A leucine on one of the target's strands lies at the heart of this site, surrounded by binder side chains. The target is a CRISPR-associated Cas6 C-terminal domain-containing protein from Clostridioides difficile, and the design is a 73-residue minibinder. All structures and effects on binding here are a model's predictions, not measurements.

Target sequence: MSRIKVSLVKESDIDSEEVVFNTLSPICIKDDIGKFLDIDSDNYVGELNYITDMVLKNYRGYGLKKELKFENISLKKIVVKEPMREFKQITNREYQFVNSYRGKFILRGDSEDLNDIYRLGIGFKRGQGFGNIEAVSGR

Starting binder: QPPVMTLEADNPDDAFLARMGLMIAHMKGYSEKDVSFGGNLVKVGDKIYSKDEAFRLFRKFKLETNYSVTTEQ

In silico complex, binder last:
Amino acid sequence: MSRIKVSLVKESDIDSEEVVFNTLSPICIKDDIGKFLDIDSDNYVGELNYITDMVLKNYRGYGLKKELKFENISLKKIVVKEPMREFKQITNREYQFVNSYRGKFILRGDSEDLNDIYRLGIGFKRGQGFGNIEAVSGR
Amino acid sequence: QPPVMTLEADNPDDAFLARMGLMIAHMKGYSEKDVSFGGNLVKVGDKIYSKDEAFRLFRKFKLETNYSVTTEQ
Repeated sequence: MSRIKVSLVKESDIDSEEVVFNTLSPICIKDDIGKFLDIDSDNYVGELNYITDMVLKNYRGYGLKKELKFENISLKKIVVKEPMREFKQITNREYQFVNSYRGKFILRGDSEDLNDIYRLGIGFKRGQGFGNIEAVSGR
Repeated sequence: QPPVMTLEADNPDDAFLARMGLMIAHMKGYSEKDVSFGGNLVKVGDKIYSKDEAFRLFRKFKLETNYSVTTEQ
């Protein structure tokens, strides 16, 4: 069994318009009616851009400088079963199923945007541990 | 960049806890010897954090420092 080495290092800023990211936790994208999208949905990249624009606006006061282009490398679907404390009190269902993805992907865009995305995480449910990513290339 | 601190974990779930522990330790002035983790808990110094609490702090601290936590096998 290989052990996993976990290291704290001083990071370099992202200084590229194209970055290969690896997920450290699953990413999920939700549409305007609350559906967690499959990656092959026609609106996946559009919804990715929408949430990212809003996250950046909330963080720095302005959204994406340039539309993100997304390319799947090795993302695999994982359905996360998540407890719904407030929903449980209203209904007899205790869980929500979150279609999400883990693996590697490419984002292309403005380097300032990509650097902030790297630090903030990607997609929905970032406060619940989703969307944590690391840069594999593009530094 | 040579690592400032390192920990080892036996599986990805514990590695995630360790990542959060290292960042919290860094920002609070501890070393890796003051970090323990497991069972969805992270201890740094004399404080014990749930996985959710540790992750919230990790995200906050990641924005406040030019350090990051990486993994390799």

Binder strands 1 and 5 both pair with the target's N-terminal strand, while helices 1 and 2 rest against that strand and nearby surfaces. Each mutant is compared with the baseline, the best design so far.

## Mutant 1

What does E8D do in binder strand 1?

Result: Predicted binding is reduced. Binder E8 forms a salt bridge with target R3. Aspartate keeps the charge but is one carbon shorter and may not reach, although the mutant's pose is too uncertain to confirm this.

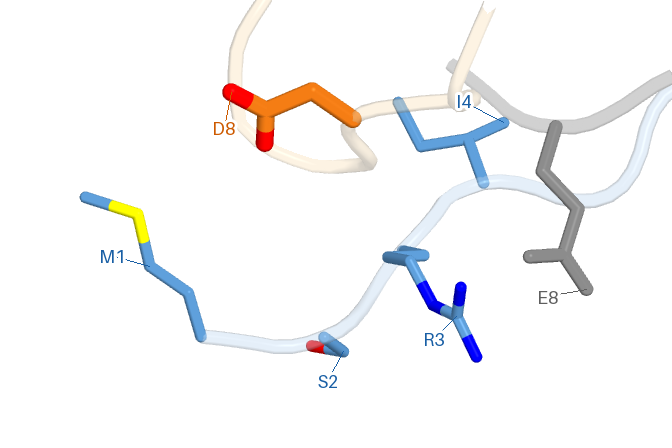
E8D overlaid on the earlier pose near target R3, with the old side chain gray, the new one orange and target residues blue. Each close-up shows one of several predicted models, with close polar atoms joined by dashes; the text goes by what most predictions agree on, which may be fewer bonds.

## Mutant 2

How does N66W, in the loop before strand 5, fare?

Result: It ranks about level and is not kept. The tryptophan trades packing on target K10 for packing on D13 and R119, while the backbone hydrogen bond to E11 survives. The extra bulk brings no evident benefit among these charged residues.

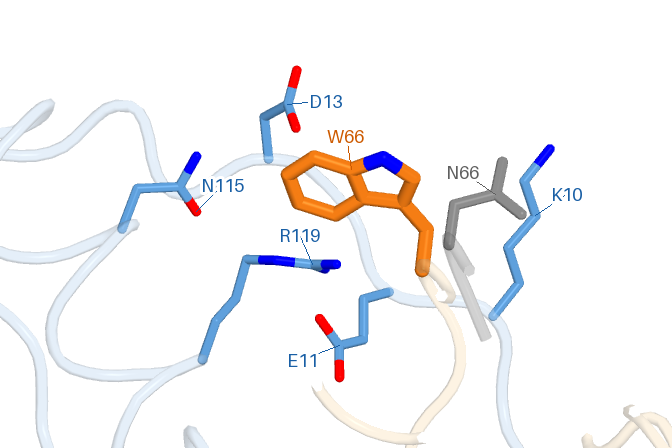
N66W with target K10, E11, D13 and R119.

## Mutant 3

What follows from A9V/L63A/E64M/Y67N, spanning strand 1, helix 2 and strand 5?

Result: This is a poorer predicted binder, with no reliable pose. In the baseline, binder L63 packs against target R119 and L120, and Y67 against L8, V9 and K10. Shrinking both plausibly removes useful packing. However, binder A9, backbone-paired with target I4, and E64, with no steady contact, change too, so no single replacement can be blamed.

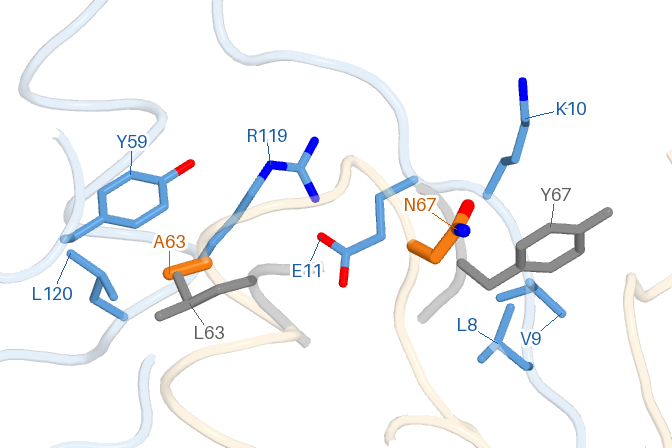
Y67N and L63A with target L8, V9, K10, R119 and L120.

## Mutant 4

Does L7I, in strand 1, make a difference?

Result: Predicted binding is essentially unchanged, and the baseline stays. Both residues hydrogen-bond to target V6 through the backbone, a contact that needs no particular side chain.

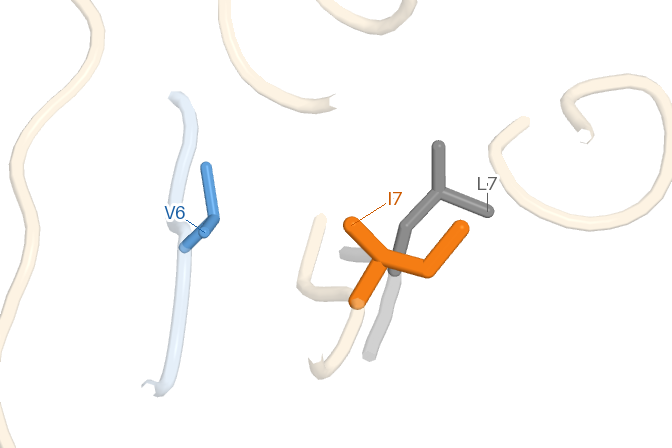
L7I beside target V6.

## Mutant 5

What happens with E72S, in strand 5?

Result: There is no clear predicted gain or loss, so E72 stays. Serine gives up side-chain packing on target K5 but keeps the backbone hydrogen bond to it, suggesting that strand pairing matters more here.

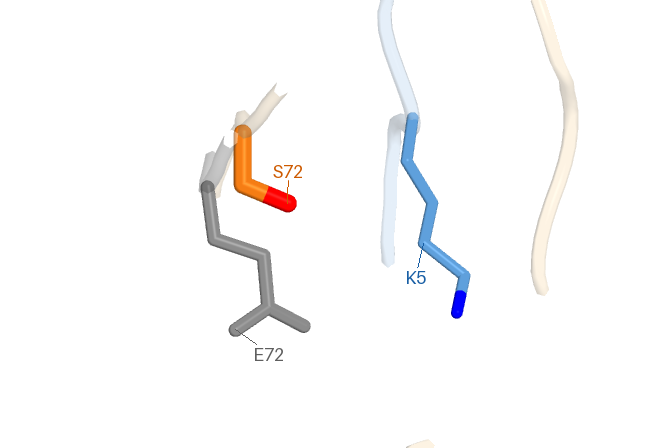
E72S beside target K5.

## Mutant 6

How does P2G, near the binder's N-terminus, compare?

Result: It ranks about the same and is set aside. Binder P2 only grazes target V9, leaving little contact to lose. The mutant's placement is uncertain, so this is weak evidence of tolerance.

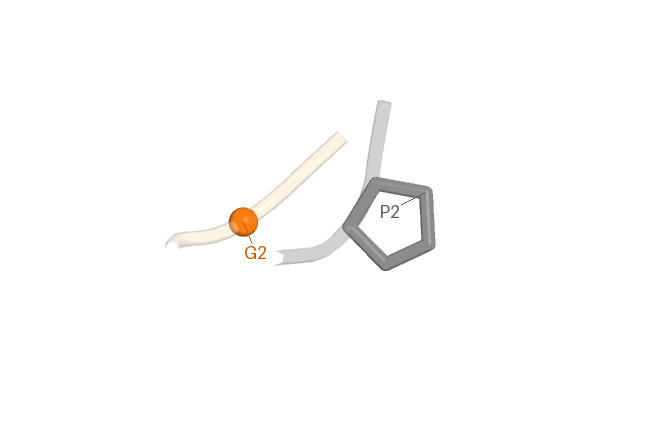
P2G, with no target residue close enough to draw.

## Mutant 7

What comes of V4E/L7G/R19A/T71L, across helix 1 and both pairing strands?

Result: The mutant ranks lower and cannot be placed reliably. In the baseline, binder V4 packs on target L8, L7 pairs with V6, R19 lies against V6 and L24, and T71 against I4. A charge beside L8 or a flexible glycine within a strand could be costly, but the four effects cannot be separated.

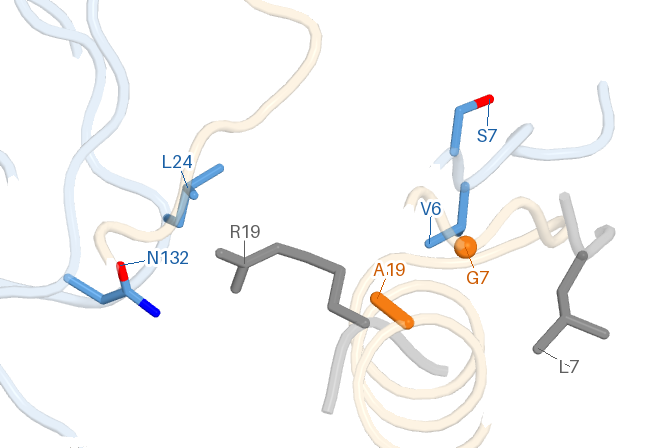
R19A and L7G overlaid on the earlier pose, with target V6, S7 and L24.

## Mutant 8

How does N11F/D52R/F55N/S68R, affecting a loop, helix 2 and strand 5, turn out?

Result: Predicted binding is improved, and this becomes the baseline. Binder F55 packed on target G129 and N132; N55 instead hydrogen-bonds to the backbone of R126 and G127. A small amide suits a glycine-rich loop whose backbone is accessible.

Binder R68 keeps the backbone pairing with target V9 and adds a salt bridge to E11, though it also approaches the like-charged R139. Binder R52 comes near target R85, another like charge, and F11, like N11, only brushes target I4. The new polar bonds may explain the gain, but no replacement is isolated.

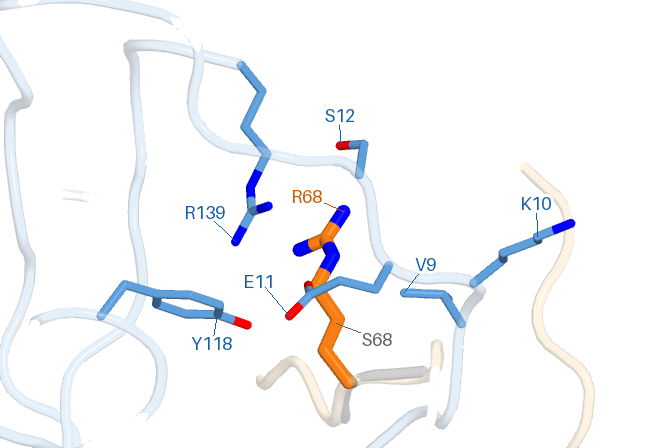
S68R with target V9, E11, Y118 and R139.

## Mutant 9

What is the effect of L7I/A15G/K62E/E64M, in strand 1 and helices 1 and 2?

Result: A large predicted loss follows, with no dependable pose. Binder K62 packs on target Y118 and R119 and hydrogen-bonds to the Y118 backbone, which glutamate could not do as a donor. A15G removes a methyl group from against target I4 and may loosen the helix. Either could matter, though neither is tested alone. L7I was neutral earlier, and binder E64 scarcely meets target R119.

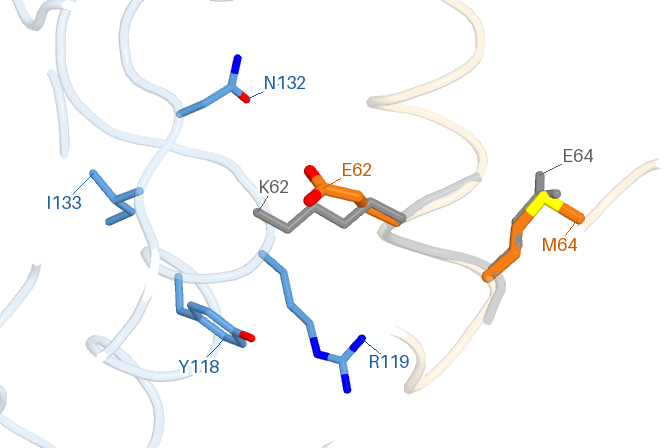
K62E and E64M with target Y118, R119, N132 and I133.

## Mutant 10

What does A9T do in strand 1?

Result: Predicted binding holds steady, and alanine stays. Threonine retains the backbone hydrogen bond to target I4, so a slightly larger, polar side chain appears acceptable.

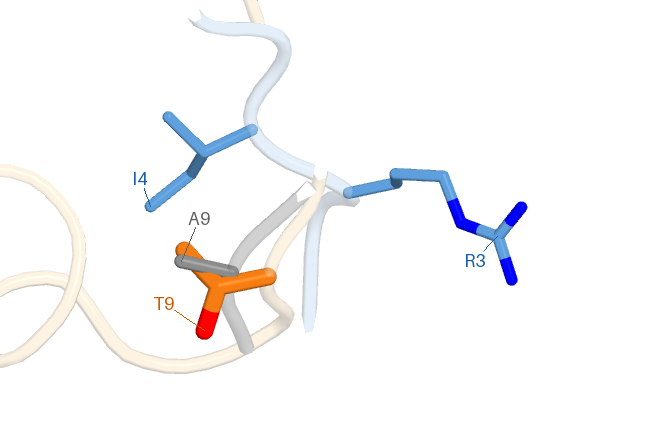
A9T with target R3 and I4.

## Mutant 11

How does P12S, at the start of helix 1, fare?

Result: It is predicted to bind more weakly. Binder P12 packs on target I4, whereas serine makes no lasting contact. Binder F11 moves against I4, apparently without compensating, and the salt bridge from binder R68 to target E11 disappears. Proline's rigid, nonpolar ring probably suits this spot.

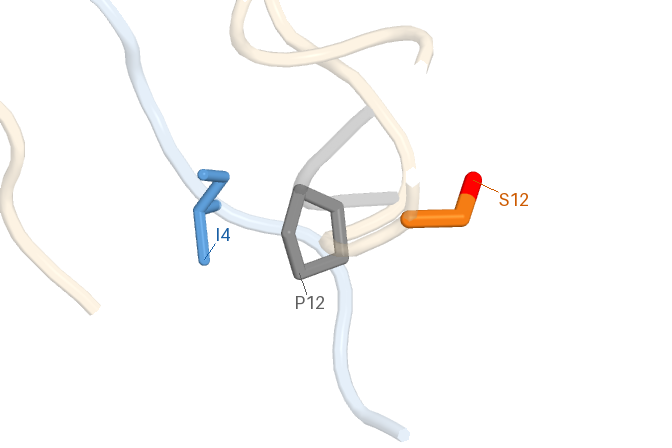
P12S beside target I4.

## Mutant 12

What follows from R59E, in helix 2?

Result: The mutant ranks lower. Binder R59 sits near target R126, so reversing its charge might seem helpful. Yet it also packs on R126 and hydrogen-bonds to the L120 backbone. Glutamate exchanges these contacts for a hydrogen bond to target N132, and binder K62 loses its bond to the Y118 backbone. Arginine's reach and donor groups seem to outweigh the repulsion.

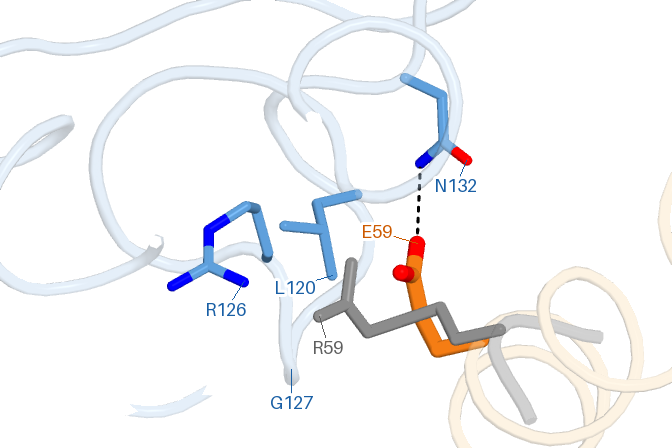
R59E with target L120, R126 and N132.

## Mutant 13

Does R52Y, also in helix 2, change anything?

Result: Predicted binding is about the same, so R52 stays. Tyrosine removes the like-charge pairing with target R85 and packs on Q128, but this position appears to contribute little either way.

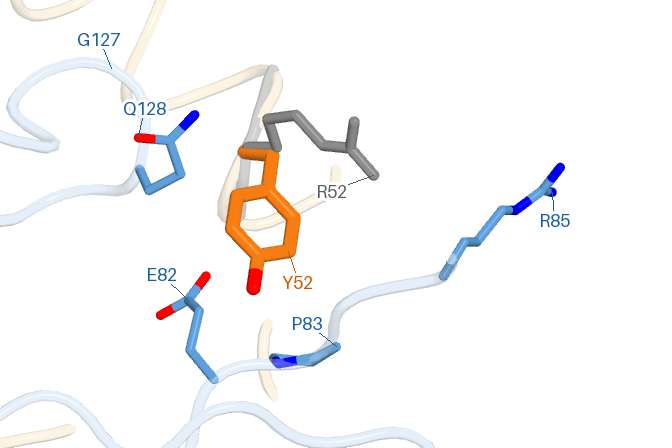
R52Y with target R85, G127 and Q128.

## Mutant 14

What happens with A18Y, in helix 1?

Result: It is a poorer predicted binder. Binder A18 sits against target V6, where an aromatic ring probably lacks room. No trustworthy pose is available to show a clash.

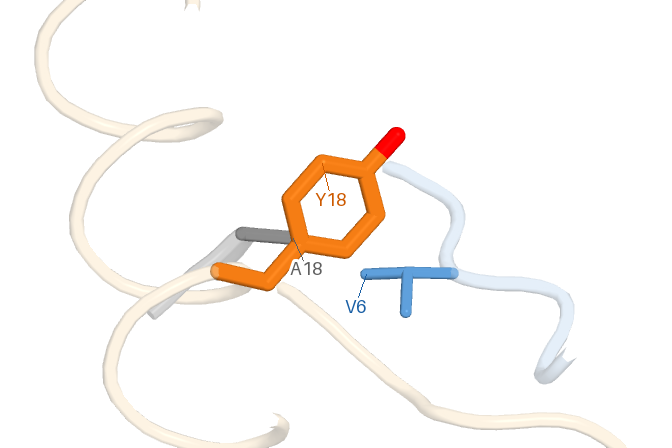
A18Y beside target V6.

## Mutant 15

How does V4L, in strand 1, compare?

Result: It brings a predicted gain and is carried forward. Both residues pair with the backbone of target L8 and pack on its side chain. The longer leucine may fit that hydrophobic neighbor better, although the contacts, which also shift elsewhere, give no clear explanation.

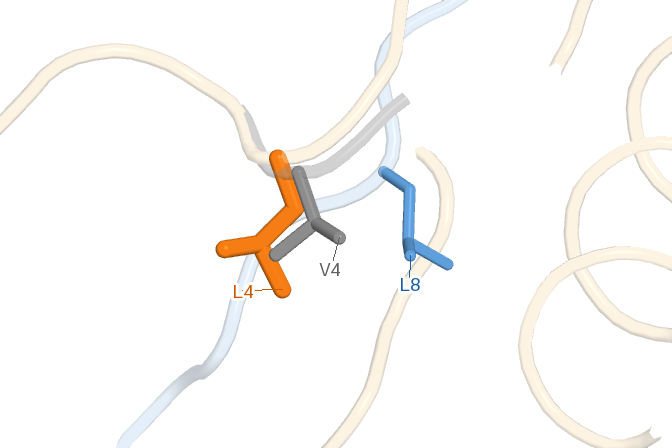
V4L beside target L8.

## Mutant 16

What comes of L22Y, in helix 1?

Result: Predicted binding is greatly reduced, and the pose becomes uncertain. Binder L22 packs on target V6 and S7. As at position 18, tyrosine is probably too bulky for the space between helix and strand.

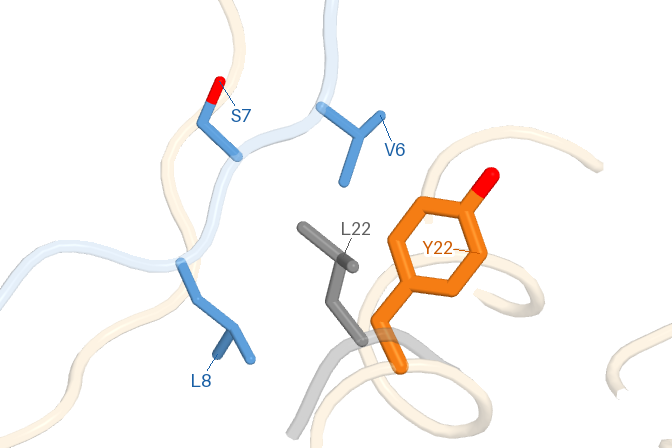
L22Y with target V6, S7 and L8.

## Mutant 17

What does R19A, in helix 1, do on its own?

Result: It is predicted to bind much more tightly and becomes the baseline. Binder R19 packed on target V6 and L24 and hydrogen-bonded to the L24 backbone; alanine merely brushes V6. Elsewhere, however, binder F16 now packs on target L24, A18 regains contact with V6, and D13 forms a salt bridge with R102.

Removing a long, charged side chain from a hydrophobic patch seems to let the helix settle. R19A was also in mutant 7, where its companions may have masked a benefit.

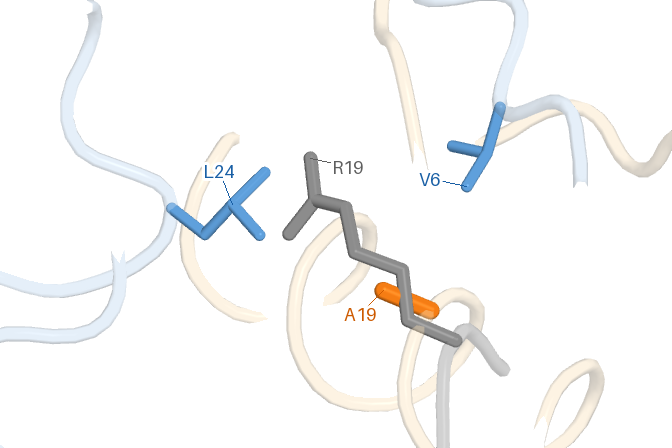
R19A with target V6 and L24.

## Mutant 18

How does R52Q, in helix 2, fare?

Result: It ranks level with the baseline and is not adopted. Binder R52 now only skims target G127 and Q128, and glutamine makes no steady contact, again suggesting a peripheral position.

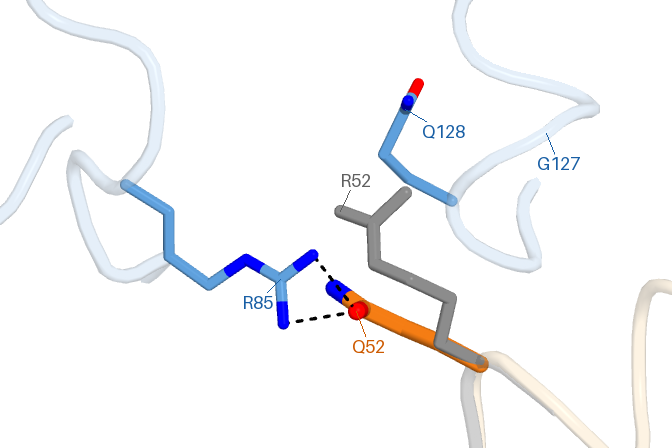
R52Q with target R85, G127 and Q128.

## Mutant 19

What follows from A19R/R52D/N55F/R68S, which restores four starting residues?

Result: The mutant ranks far lower, with no credible pose. Arginine returns beside target V6, binder position 55 can no longer make side-chain hydrogen bonds to R126, G127 and N132, and position 68 loses the long side chain that packed on E11 and Y118. Mutant 17 makes A19R a likely contributor, while the shares of the other replacements remain unknown.

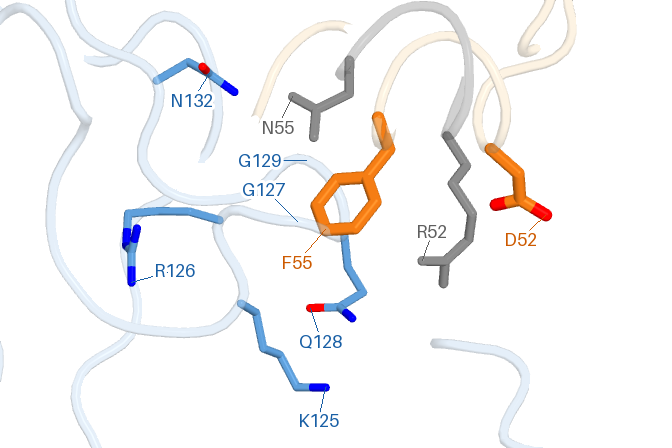
N55F and R52D overlaid on the earlier pose, with target R126, G127, G129 and N132.

## The overall best

The best design is mutant 17, carrying V4L/N11F/R19A/D52R/F55N/S68R. It is a far better predicted binder than the start, and its interface is modelled with confidence.

Final binder: QPPLMTLEADFPDDAFLAAMGLMIAHMKGYSEKDVSFGGNLVKVGDKIYSKREANRLFRKFKLETNYRVTTEQ

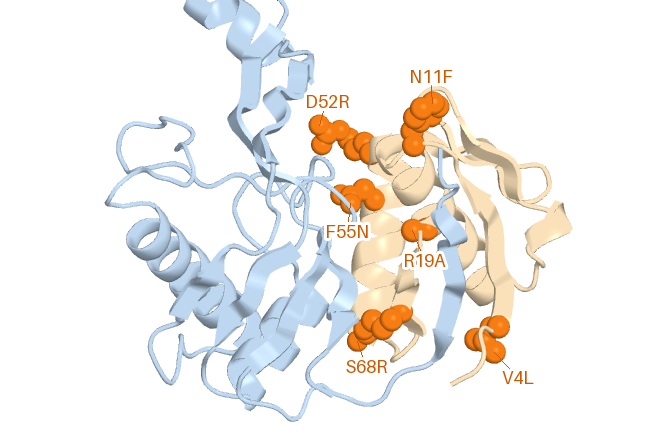
The final complex, with the target pale blue, the binder pale orange and side chains that differ from the start as orange spheres.

## What this target wants

The predictions favor backbone pairing along both sides of the target's N-terminal strand, through binder positions 4, 5, 7 and 9 and positions 68, 70 and 72. Modest side-chain changes at 7, 9 and 72 are tolerated.

Around target I4, V6, L8 and L24, they favor well-fitted nonpolar residues: leucine at binder positions 4 and 22, proline at 12, and alanine at 18 and 19, with F16 lying on target L24. Tyrosine at 18 or 22, serine at 12 and arginine at 19 all reduce predicted binding.

At the polar margins, the predictions prefer glutamate over aspartate at binder position 8, facing target R3, and arginine over glutamate at 59, reaching the L120 backbone. Binder N55, K62, L63 and R68 also carry modelled contacts, though each was changed only in combination. Position 52 is permissive, and tryptophan at 66 adds nothing evident. Overall, the predictions favor snug packing and well-placed hydrogen bonds over added bulk or charge matching alone.